Target, human Rho GTPase-activating protein 6 (ARHGAP6): LSLNPIYRQVPRLVDSCCQHLEKHGLQTVGIFRVGSSKKRVRQLREEFDRGIDVSLEEEHSVHDVAALLKEFLRDMPDPLLTRELYTAFINTLLLEPEEQLGTLQLLIYLLPPCNCDTLHRLLQFLSIVARHADDNISKDGQEVTGNKMTSLNLATIFGPNLLHKQKSSDKEFSVQSSARAEESTAIIAVVQKMIENYEALF

Starting antibody Fv (heavy chain HC and light chain LC, each numbered sequentially): VH: EVQLVQSGAEVKKPGESLKISCKGSGYSFTNYWIGWVRQMPGKGLEWMGIIYPGDSYTRYSPSFQGQVTISADKSISTAYLQWSSLKASDTAMYYCARTPYDEYGSYWFDYWGQGTLVTVSS VL: QSVLTQPPSVSGAPGQRVTISCTGSSSNIGAGYDVHWYQQLPGTAPKLLIYGNSNRPSGVPDRFSGSKSGTSASLAITGLQSEDEADYYCQSYDDSLSAYVFGGGTKLTVL

Here is the predicted structure of the unmutated complex.
């Protein structure tokens, strides 16, 4: 009568960071943009890399966990959205607005299964963070401070970590400053649309 | 080639408003943070706050929260520092400075404006 | 009252080595945050001298060096020259304040 649950291929580090931040970080002003300790983040990363059963607890700073998540995504050998699909993702912005969402759905389908599952987990988390951005009044009349991290702010941070080209030489990078700015704008817009439309994409 | 050019010196009276500017050129304005730093006469440097012009995210030092407004107009590559009501104690040199993005929140100010002297006296 | 403590002044003769300390706490340098250094020549804007504890930007002579240990950082200047006479500031981040902080500054006098 019961169906076997479908397991997901999400790295333990990503799922653990998202869970910790969903529990402890949703009301943290400036989450992902406040300073973290390089020393503590490196220690946590080493524990995950060794396969130790790391349990992220209340004593772990939300800012350190946020930095760990960003670092993991940036340091992936191939970006989460893949170098192969880079141009396809960016070019969705050239389509008519009503076609963009459907095209993003197709591109997500083309991702390797573990990339798709990880993106699903990440966008679910980022959409929750964005929904807590604004100040609010509880039913008891108490003010609840928002985290001030809009979908645009999150896309600005995560976009370049999720979708980028291989490194160029230092001289080529310097000469291409304006071109990189335009690429960053497009990447940010794509990821912003994904965050804002998370439920429709999966 | 990177330049940050600030607006000229100001002489004001207590209670007046003021908005000073910092125009960036020679780089992608929206991909670098702009910070504001105060230096009171004969004193050291004080971090006031920072803005990312790409998405207008701002952050203030606790000492300056609610005392000033930091903003940017990316269409003209300009950041602003603004007071609604100046005090004599606001007399100082004000610098803008650029910093790269860093995931660990480690900001080093690689290029600085020339400074804007603000004098507030009766 | 600066969170990062620097000596108010140091001095040295031309050709000598001087060091400028930057002393923090477990909530800033001791928590692993980087230290950056700025030189402010008289009547001018500050200039980046050292970033990320020990890196020199292009155009800064190798006689300037930085280091960090424990809760403190140090700027060393070897082969002291008269044009090194300036104010020097360290900078880091503090967890307790949730803020970027400068040291109080050190006036270097070349004798």
């Amino acid at each position: 009568l019961s169906l076997n649950p479908i397991y997901r291929q999400v790295p333990r580090l990503v799922d653990s960071c998202c869970q910790h931040l969903e529990k402890h970080g949703l009301q943290t002003v400036g989450i992902f943009r406040v300073g973290s300790s390089k020393k503590r983040v490196r220690q946590l990363r080493e524990e995950f890399d060794r396969g130790i059963d790391v349990s992220l607890e209340e004593e772990h700073s939300v800012h350190d966990v946020a930095a760990l998540l960003k670092e993991f995504l940036r340091d992936m050998p191939d970006p989460l959205l893949t170098r192969e699909l880079y141009t396809a993702f960016i070019n969705t912005l050239l389509l008519e607005p009503e076609e963009q969402l459907g095209t993003l759905q197709l591109l997500i389908y083309l991702l390797p299964p573990c990339n798709c599952d990880t993106l699903h987990r990440l966008l679910q988390f980022l959409s929750i963070v964005a929904r807590h951005a604004d100040d609010n009044i509880s039913k008891d009349g108490q003010e609840v401070t928002g985290n001030k991290m809009t979908s645009l702010n999150l896309a600005t941070i995560f976009g370049p970590n999720l979708l980028h080209k291989q490194k160029s030489s230092d001289k080529e990078f310097s000469v291409q400053s304006s071109a990189r700015a335009e690429e960053s704008t497009a990447i940010i817009a794509v990821v912003q649309k994904m965050i804002e439309n998370y439920e429709a994409l999966f | 080639e990177v330049q940050l050019v600030q607006s000229g010196a100001e002489v004001k009276k207590p209670g007046e408003s003021l908005k000073i500017s910092c125009k960036g050129s020679g780089y992608s304005f929206t991909n670098y943070w702009i910070g504001w730093v105060r230096q009171m006469p004969g004193k050291g440097l004080e971090w006031m706050g920072i803005i990312y012009p790409g998405d207008s995210y701002t952050r203030y030092s606790p000492s300056f929260q609610g005392q000033v407004t930091i903003s940017a107009d990316k269409s003209i590559s300009t950041a602003y520092l603004q007071w609604s009501s100046l005090k004599a104690s606001d007399t100082a040199m004000y610098y803008c400075a650029r910093t790269p993005y860093d995931e660990y929140g480690s900001y080093w100010f690689d290029y600085w404006g020339q400074g804007t002297l603000v004098t507030v006296s009766s | 009252q600066s969170v990062l403590t620097q000596p108010p002044s140091v001095s040295g003769a031309p050709g000598q080595r001087v060091t400028i300390s930057c002393t923090g706490s477990s909530s800033n340098i001791g928590a692993g945050y980087d230290v950056h250094w700025y030189q402010q020549l008289p009547g001018t804007a500050p200039k980046l001298l050292i970033y990320g504890n020990s890196n020199r930007p292009s155009g800064v002579p190798d006689r300037f060096s930085g280091s960090k240990s424990g809760t403190s950082a140090s700027l060393a200047i070897t082969g002291l020259q008269s044009e090194d006479e300036a104010d020097y500031y360290c900078q880091s981040y503090d967890d307790s304040l949730s803020a970027y902080v400068f040291g109080g500054g050190t006036k270097l006098t070349v004798l």

All structures and changes in binding described here were predicted by computation, not measured.

## Step 1: HC 31 and 105

HC N31Y/G105S was predicted to be neutral, so the starting design remained the running best. HC Y31 only grazed target A181, as the asparagine had, and the larger ring found no extra packing. In CDR-H3, HC S105 brushed target G35 and S36, little more than glycine's faint contact with G35.

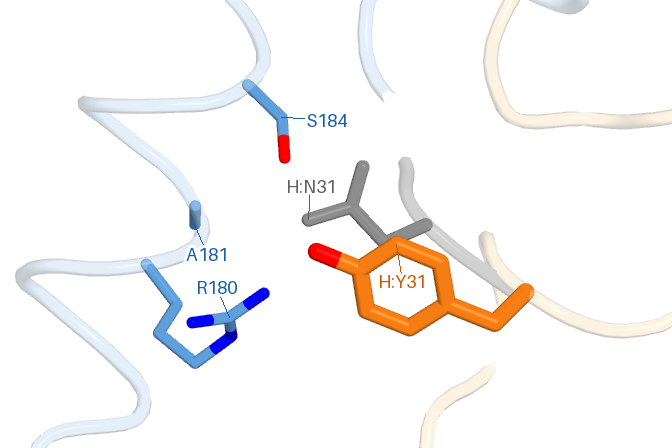
HC N31Y near target R180, A181 and S184, with the old side chain gray, the new one orange and target residues blue. Each close-up shows one of several predicted models, with close polar atoms joined by dashes; the text goes by what most predictions agree on, which may be fewer bonds.

## Step 2: HC 50 and 105, LC 95

HC I50Y/G105S with LC D95S was predicted to improve binding and became the running best. HC Y50, in CDR-H2, just reached target R33, while neither new serine held a steady contact. Elsewhere, HC E103 gained packing against target K70, and HC Y104 lost it against target A67. These small changes do not clearly explain the gain or single out an edit.

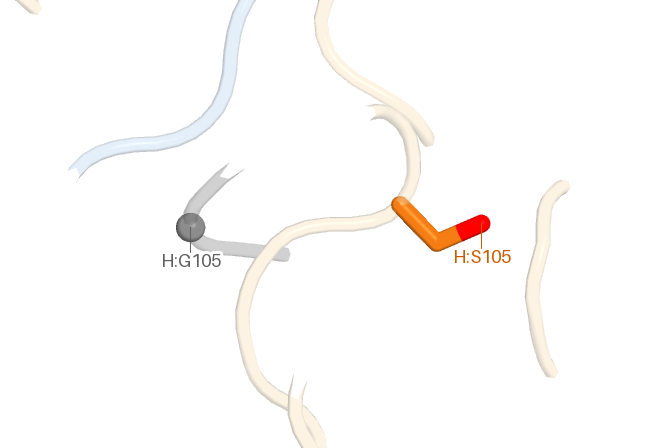
HC G105S, with the old binder laid onto the new pose and no target residue close enough to be drawn.

## Step 3: HC 100 and 104

HC P100V/Y104E ranked lower and was dropped. HC Y104 had lain against target S37, K38 and V41 and hydrogen-bonded to E71. Glutamate kept only K38, now through a salt bridge, and HC V100 merely skimmed target S174. The pose shifted, and HC E103 lost its salt bridge to target R74. A charge pair probably could not replace the ring's broad contact, though the proline edit may also have mattered.

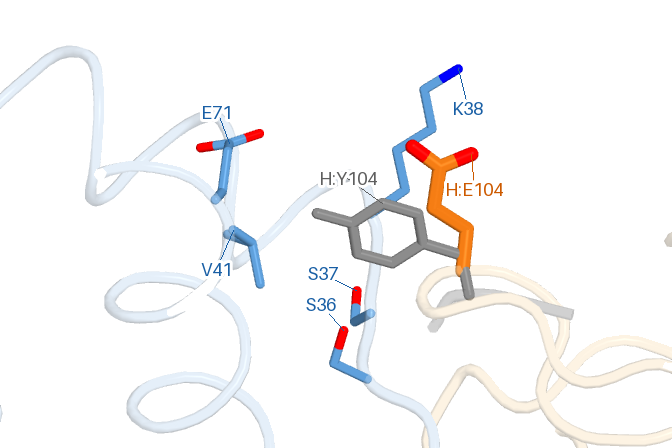
HC Y104E with target S36, S37, K38, V41 and E71.

## Step 4: HC 50

HC Y50W left predicted binding about the same and was not kept. Tryptophan gave up the tyrosine's marginal contact with target R33, which suggests that this contact was worth little.

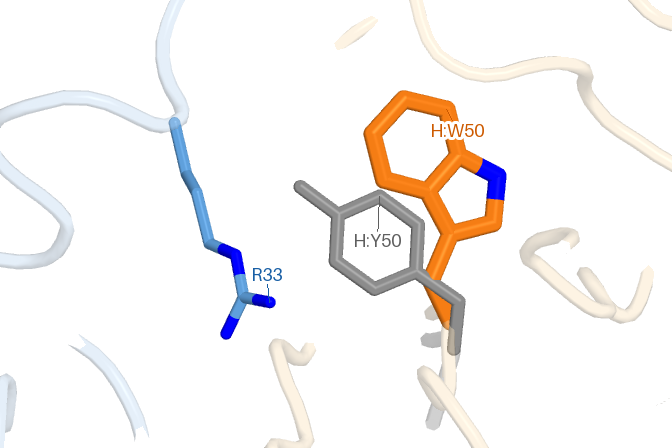
HC Y50W beside target R33.

## Step 5: HC 50 and 106

HC Y50I/S106D ranked level with the running best, which stayed in place. HC S106 had only brushed target G35, whereas aspartate settled against target K38 and formed a salt bridge. HC I50 lost the light contact with target R33. The new charge pair brought no net benefit, perhaps because it only repaid the cost of drawing both charges out of water.

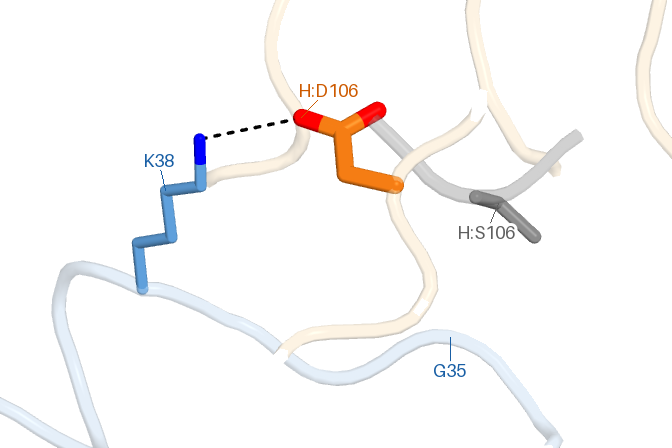
HC S106D with target G35 and K38.

## Step 6: HC 50 and 99

HC Y50I/T99H was predicted to impair binding and was discarded. Neither new residue held a steady target contact, but the pose moved and HC Y107 lost its hydrogen bond to the backbone of target R33. Since Y50I had been tolerated in step 5, the likelier cause was the bulkier histidine disturbing the base of CDR-H3.

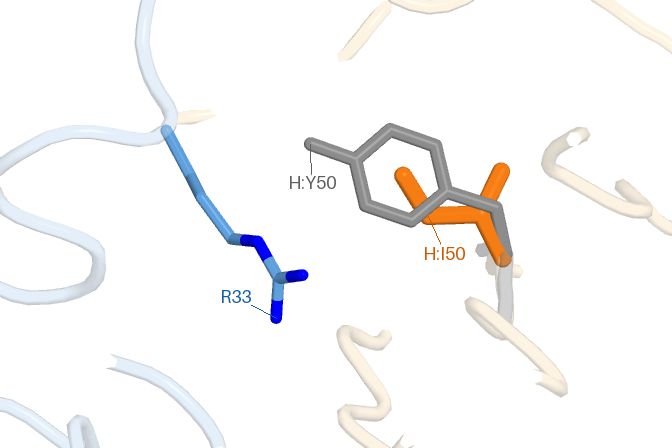
HC Y50I beside target R33.

## Step 7: HC 50, 56 and 100, LC 95

HC Y50I/S56D/P100S with LC S95D ranked higher and was carried forward, leaving only HC S105 from step 2. None of the edited HC residues made a steady contact, and LC D95 only grazed target R40.

Around them, HC D102 gained a salt bridge to target K38, while LC Y33 and D34 closed in on target S37 and K38, respectively. Some packing at target N153 and V34 was lost. Removing the rigid proline may have let CDR-H3 settle differently, but that edit was not tested alone.

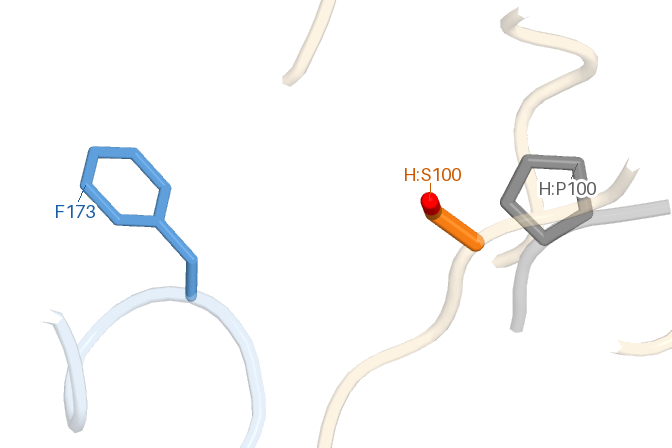
HC P100S near target F173.

## Step 8: HC 31 and 105, LC 98

The prediction for HC N31T/S105E with LC S98Y was neutral, and the running best stood. Where HC S105 had rested on target V34, glutamate spanned F32, R33 and V34 and formed a salt bridge to K70. HC T31 added contact with target E182, and LC Y98 reached target V34 and the backbone of V29. However, HC Y104 and Y107 lost hydrogen bonds to target S36 and R33, respectively, so gains and losses may have cancelled.

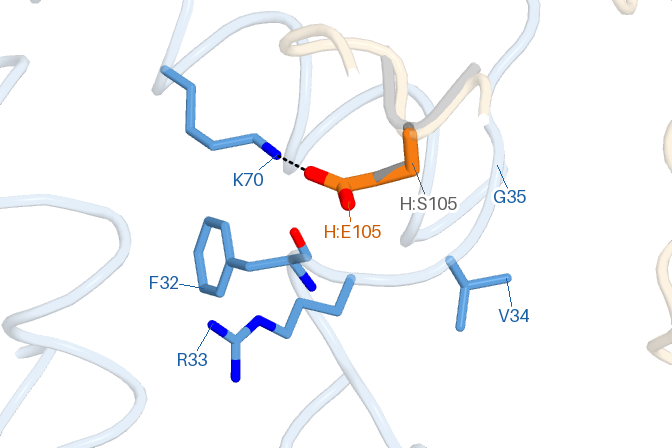
HC S105E with target F32, R33, V34, G35 and K70.

## Step 9: HC 31, 103 and 106

HC N31S/E103I/S106H was predicted to boost binding, giving a new running best. HC I103 gave up glutamate's salt bridge to target R74 but kept the backbone hydrogen bond to K70 and lay against K70, E71 and R74. These charged residues have aliphatic stems, which can suit a hydrophobic neighbor.

HC H106 hydrogen-bonded to the backbone of target S36 and leaned on K38, where serine had held no steady contact. HC S31 lost the asparagine's packing against target A181. Either CDR-H3 edit could plausibly have contributed, but their effects were not separated.

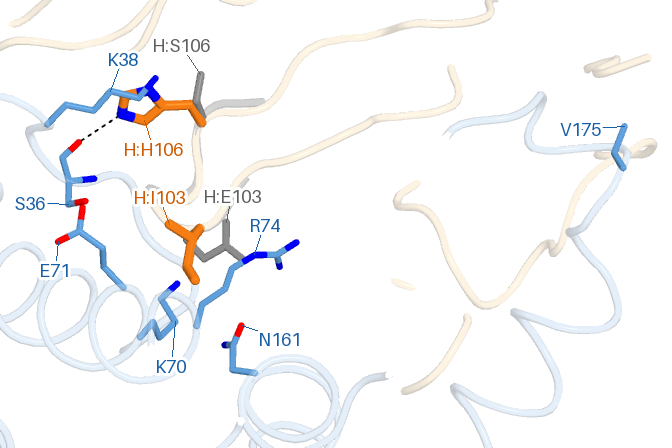
HC E103I/S106H among target residues including S36, K38, K70, E71 and R74.

## Step 10: HC 56 and 105

HC D56S/S105E ranked slightly higher and was kept. HC 56 had no steady contact in either form. HC S105 had hydrogen-bonded to target K70 and the backbone of F32; glutamate instead made a salt bridge to K70 and stretched along F32, R33 and V34. Elsewhere, HC S31 came to rest against target A181 and E182. Trading existing hydrogen bonds for a charge pair may explain the small margin, and step 8 also suggested a modest effect at most.

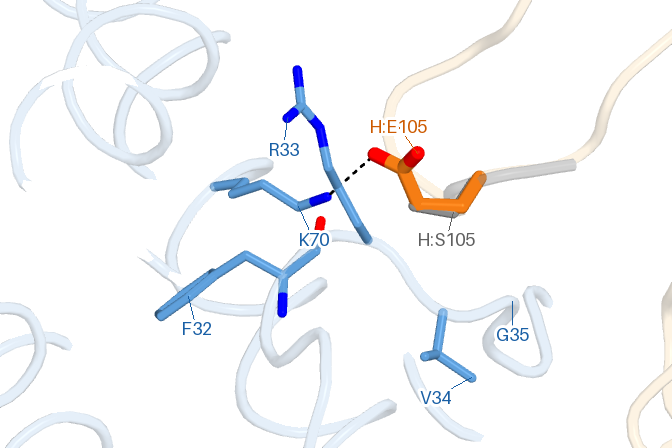
HC S105E beside target K70 and the loop from F32 to G35.

## Step 11: HC 31, LC 98

HC S31D with LC S98Y made no appreciable difference to the ranking, and neither edit was retained. HC D31 lost the serine's packing against target A181 and E182, possibly through repulsion from E182, and only skimmed A181 and S184. LC Y98 reached target V34, where serine had made no steady contact, without a net gain.

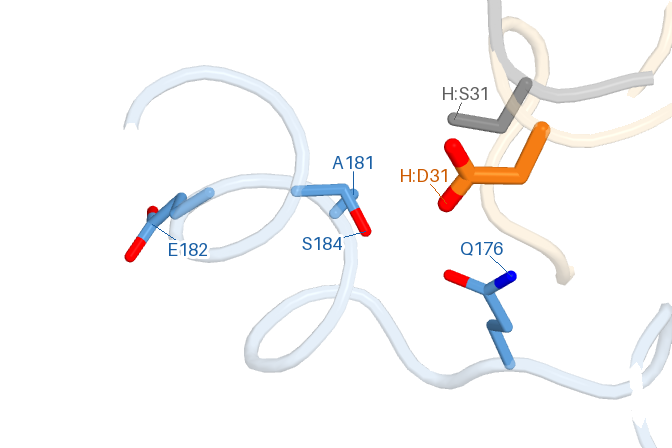
HC S31D with target Q176, A181, E182 and S184.

## Step 12: HC 31 and 103, LC 98

HC S31N/I103E with LC S98Y was predicted to be deleterious and was set aside. HC E103 regained its salt bridge to target R74, HC N31 added a hydrogen bond to the backbone of target A181, and LC Y98 brushed target V34 and H63. Yet HC Y101 lost a hydrogen bond to target S178, and HC Y104 lost packing against target E71. Read with step 9, this suggests that isoleucine seated CDR-H3 better than glutamate, although HC 31 changed both times.

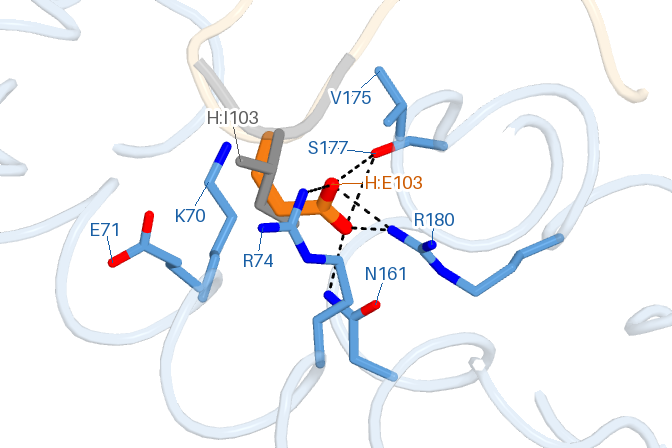
HC I103E among target residues including K70, E71, R74 and S177.

## Step 13: HC 31 and 56, LC 98

HC S31N/S56D with LC S98H was predicted to be neutral and was not adopted. HC N31 met target A181 and E182 as serine had, and the other two positions remained without steady contacts. This tolerance made asparagine a less likely cause of the decline in step 12.

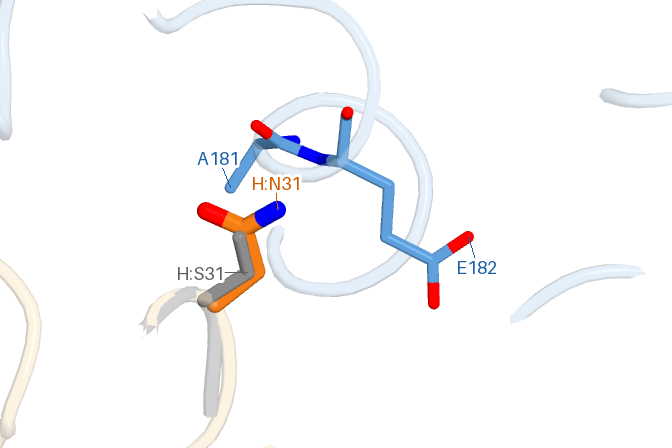
HC S31N beside target A181 and E182.

## Step 14: LC 98

On its own, LC S98Y ranked about the same as the running best and was left out. The ring added packing against target V34 with no predicted benefit. That left HC I103E as the likeliest liability in step 12.

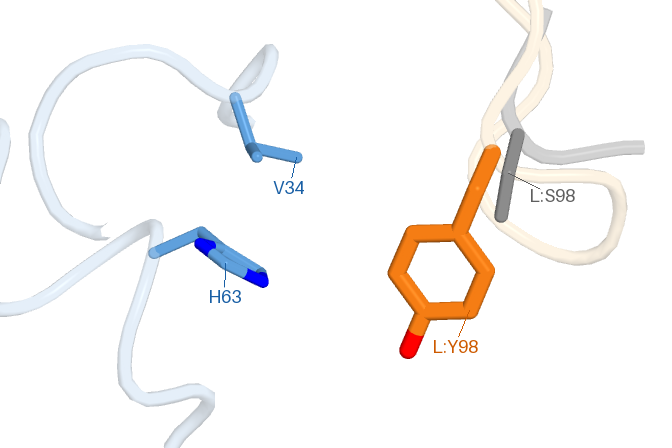
LC S98Y with target V34 and H63.

## What the target wants

The overall best design came from step 10 and ranked far higher than the start. It carried HC N31S/P100S/E103I/G105E/S106H and the original LC.

Its sequence: VH: EVQLVQSGAEVKKPGESLKISCKGSGYSFTSYWIGWVRQMPGKGLEWMGIIYPGDSYTRYSPSFQGQVTISADKSISTAYLQWSSLKASDTAMYYCARTSYDIYEHYWFDYWGQGTLVTVSS VL: QSVLTQPPSVSGAPGQRVTISCTGSSSNIGAGYDVHWYQQLPGTAPKLLIYGNSNRPSGVPDRFSGSKSGTSASLAITGLQSEDEADYYCQSYDDSLSAYVFGGGTKLTVL

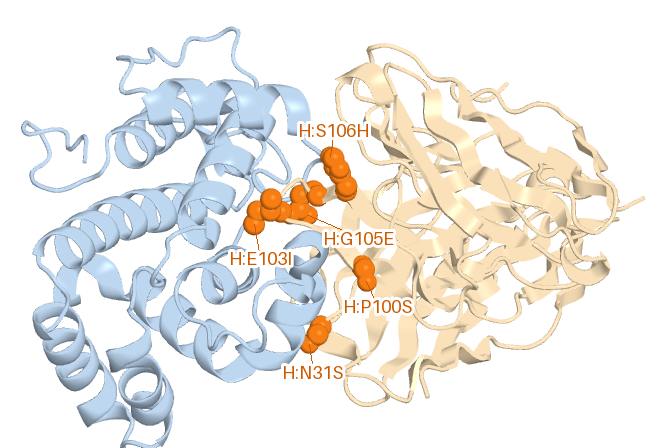
The whole final complex, with the target pale blue, the binder pale orange and side chains that differ from the start as orange spheres.

The predictions favored an interface centered on CDR-H3. They preferred a hydrophobic residue at HC 103 against target K70 and R74, and tyrosine at HC 104 across target K38, V41 and E71. Glutamate at HC 105 paired with target K70, histidine at HC 106 bonded to the backbone of target S36, and serine replaced proline at HC 100. Each of these preferences was inferred from combined edits.

Several residues that were never varied supported this core. HC W33, D55, Y57 and R59 surrounded target R33 with aromatic packing, a salt bridge and a backbone hydrogen bond. HC Y101 lay against target S177 and S178, LC Y33 covered target G35 to S37, and LC D34 paired with target K38.

The predictions argued against designs with glutamate at HC 103 or 104, despite the nearby basic residues of the target, or with histidine at HC 99. Larger rings at HC 31, HC 50 and LC 98 offered no clear advantage. Overall, they favored a close fit of CDR-H3 over simply adding salt bridges.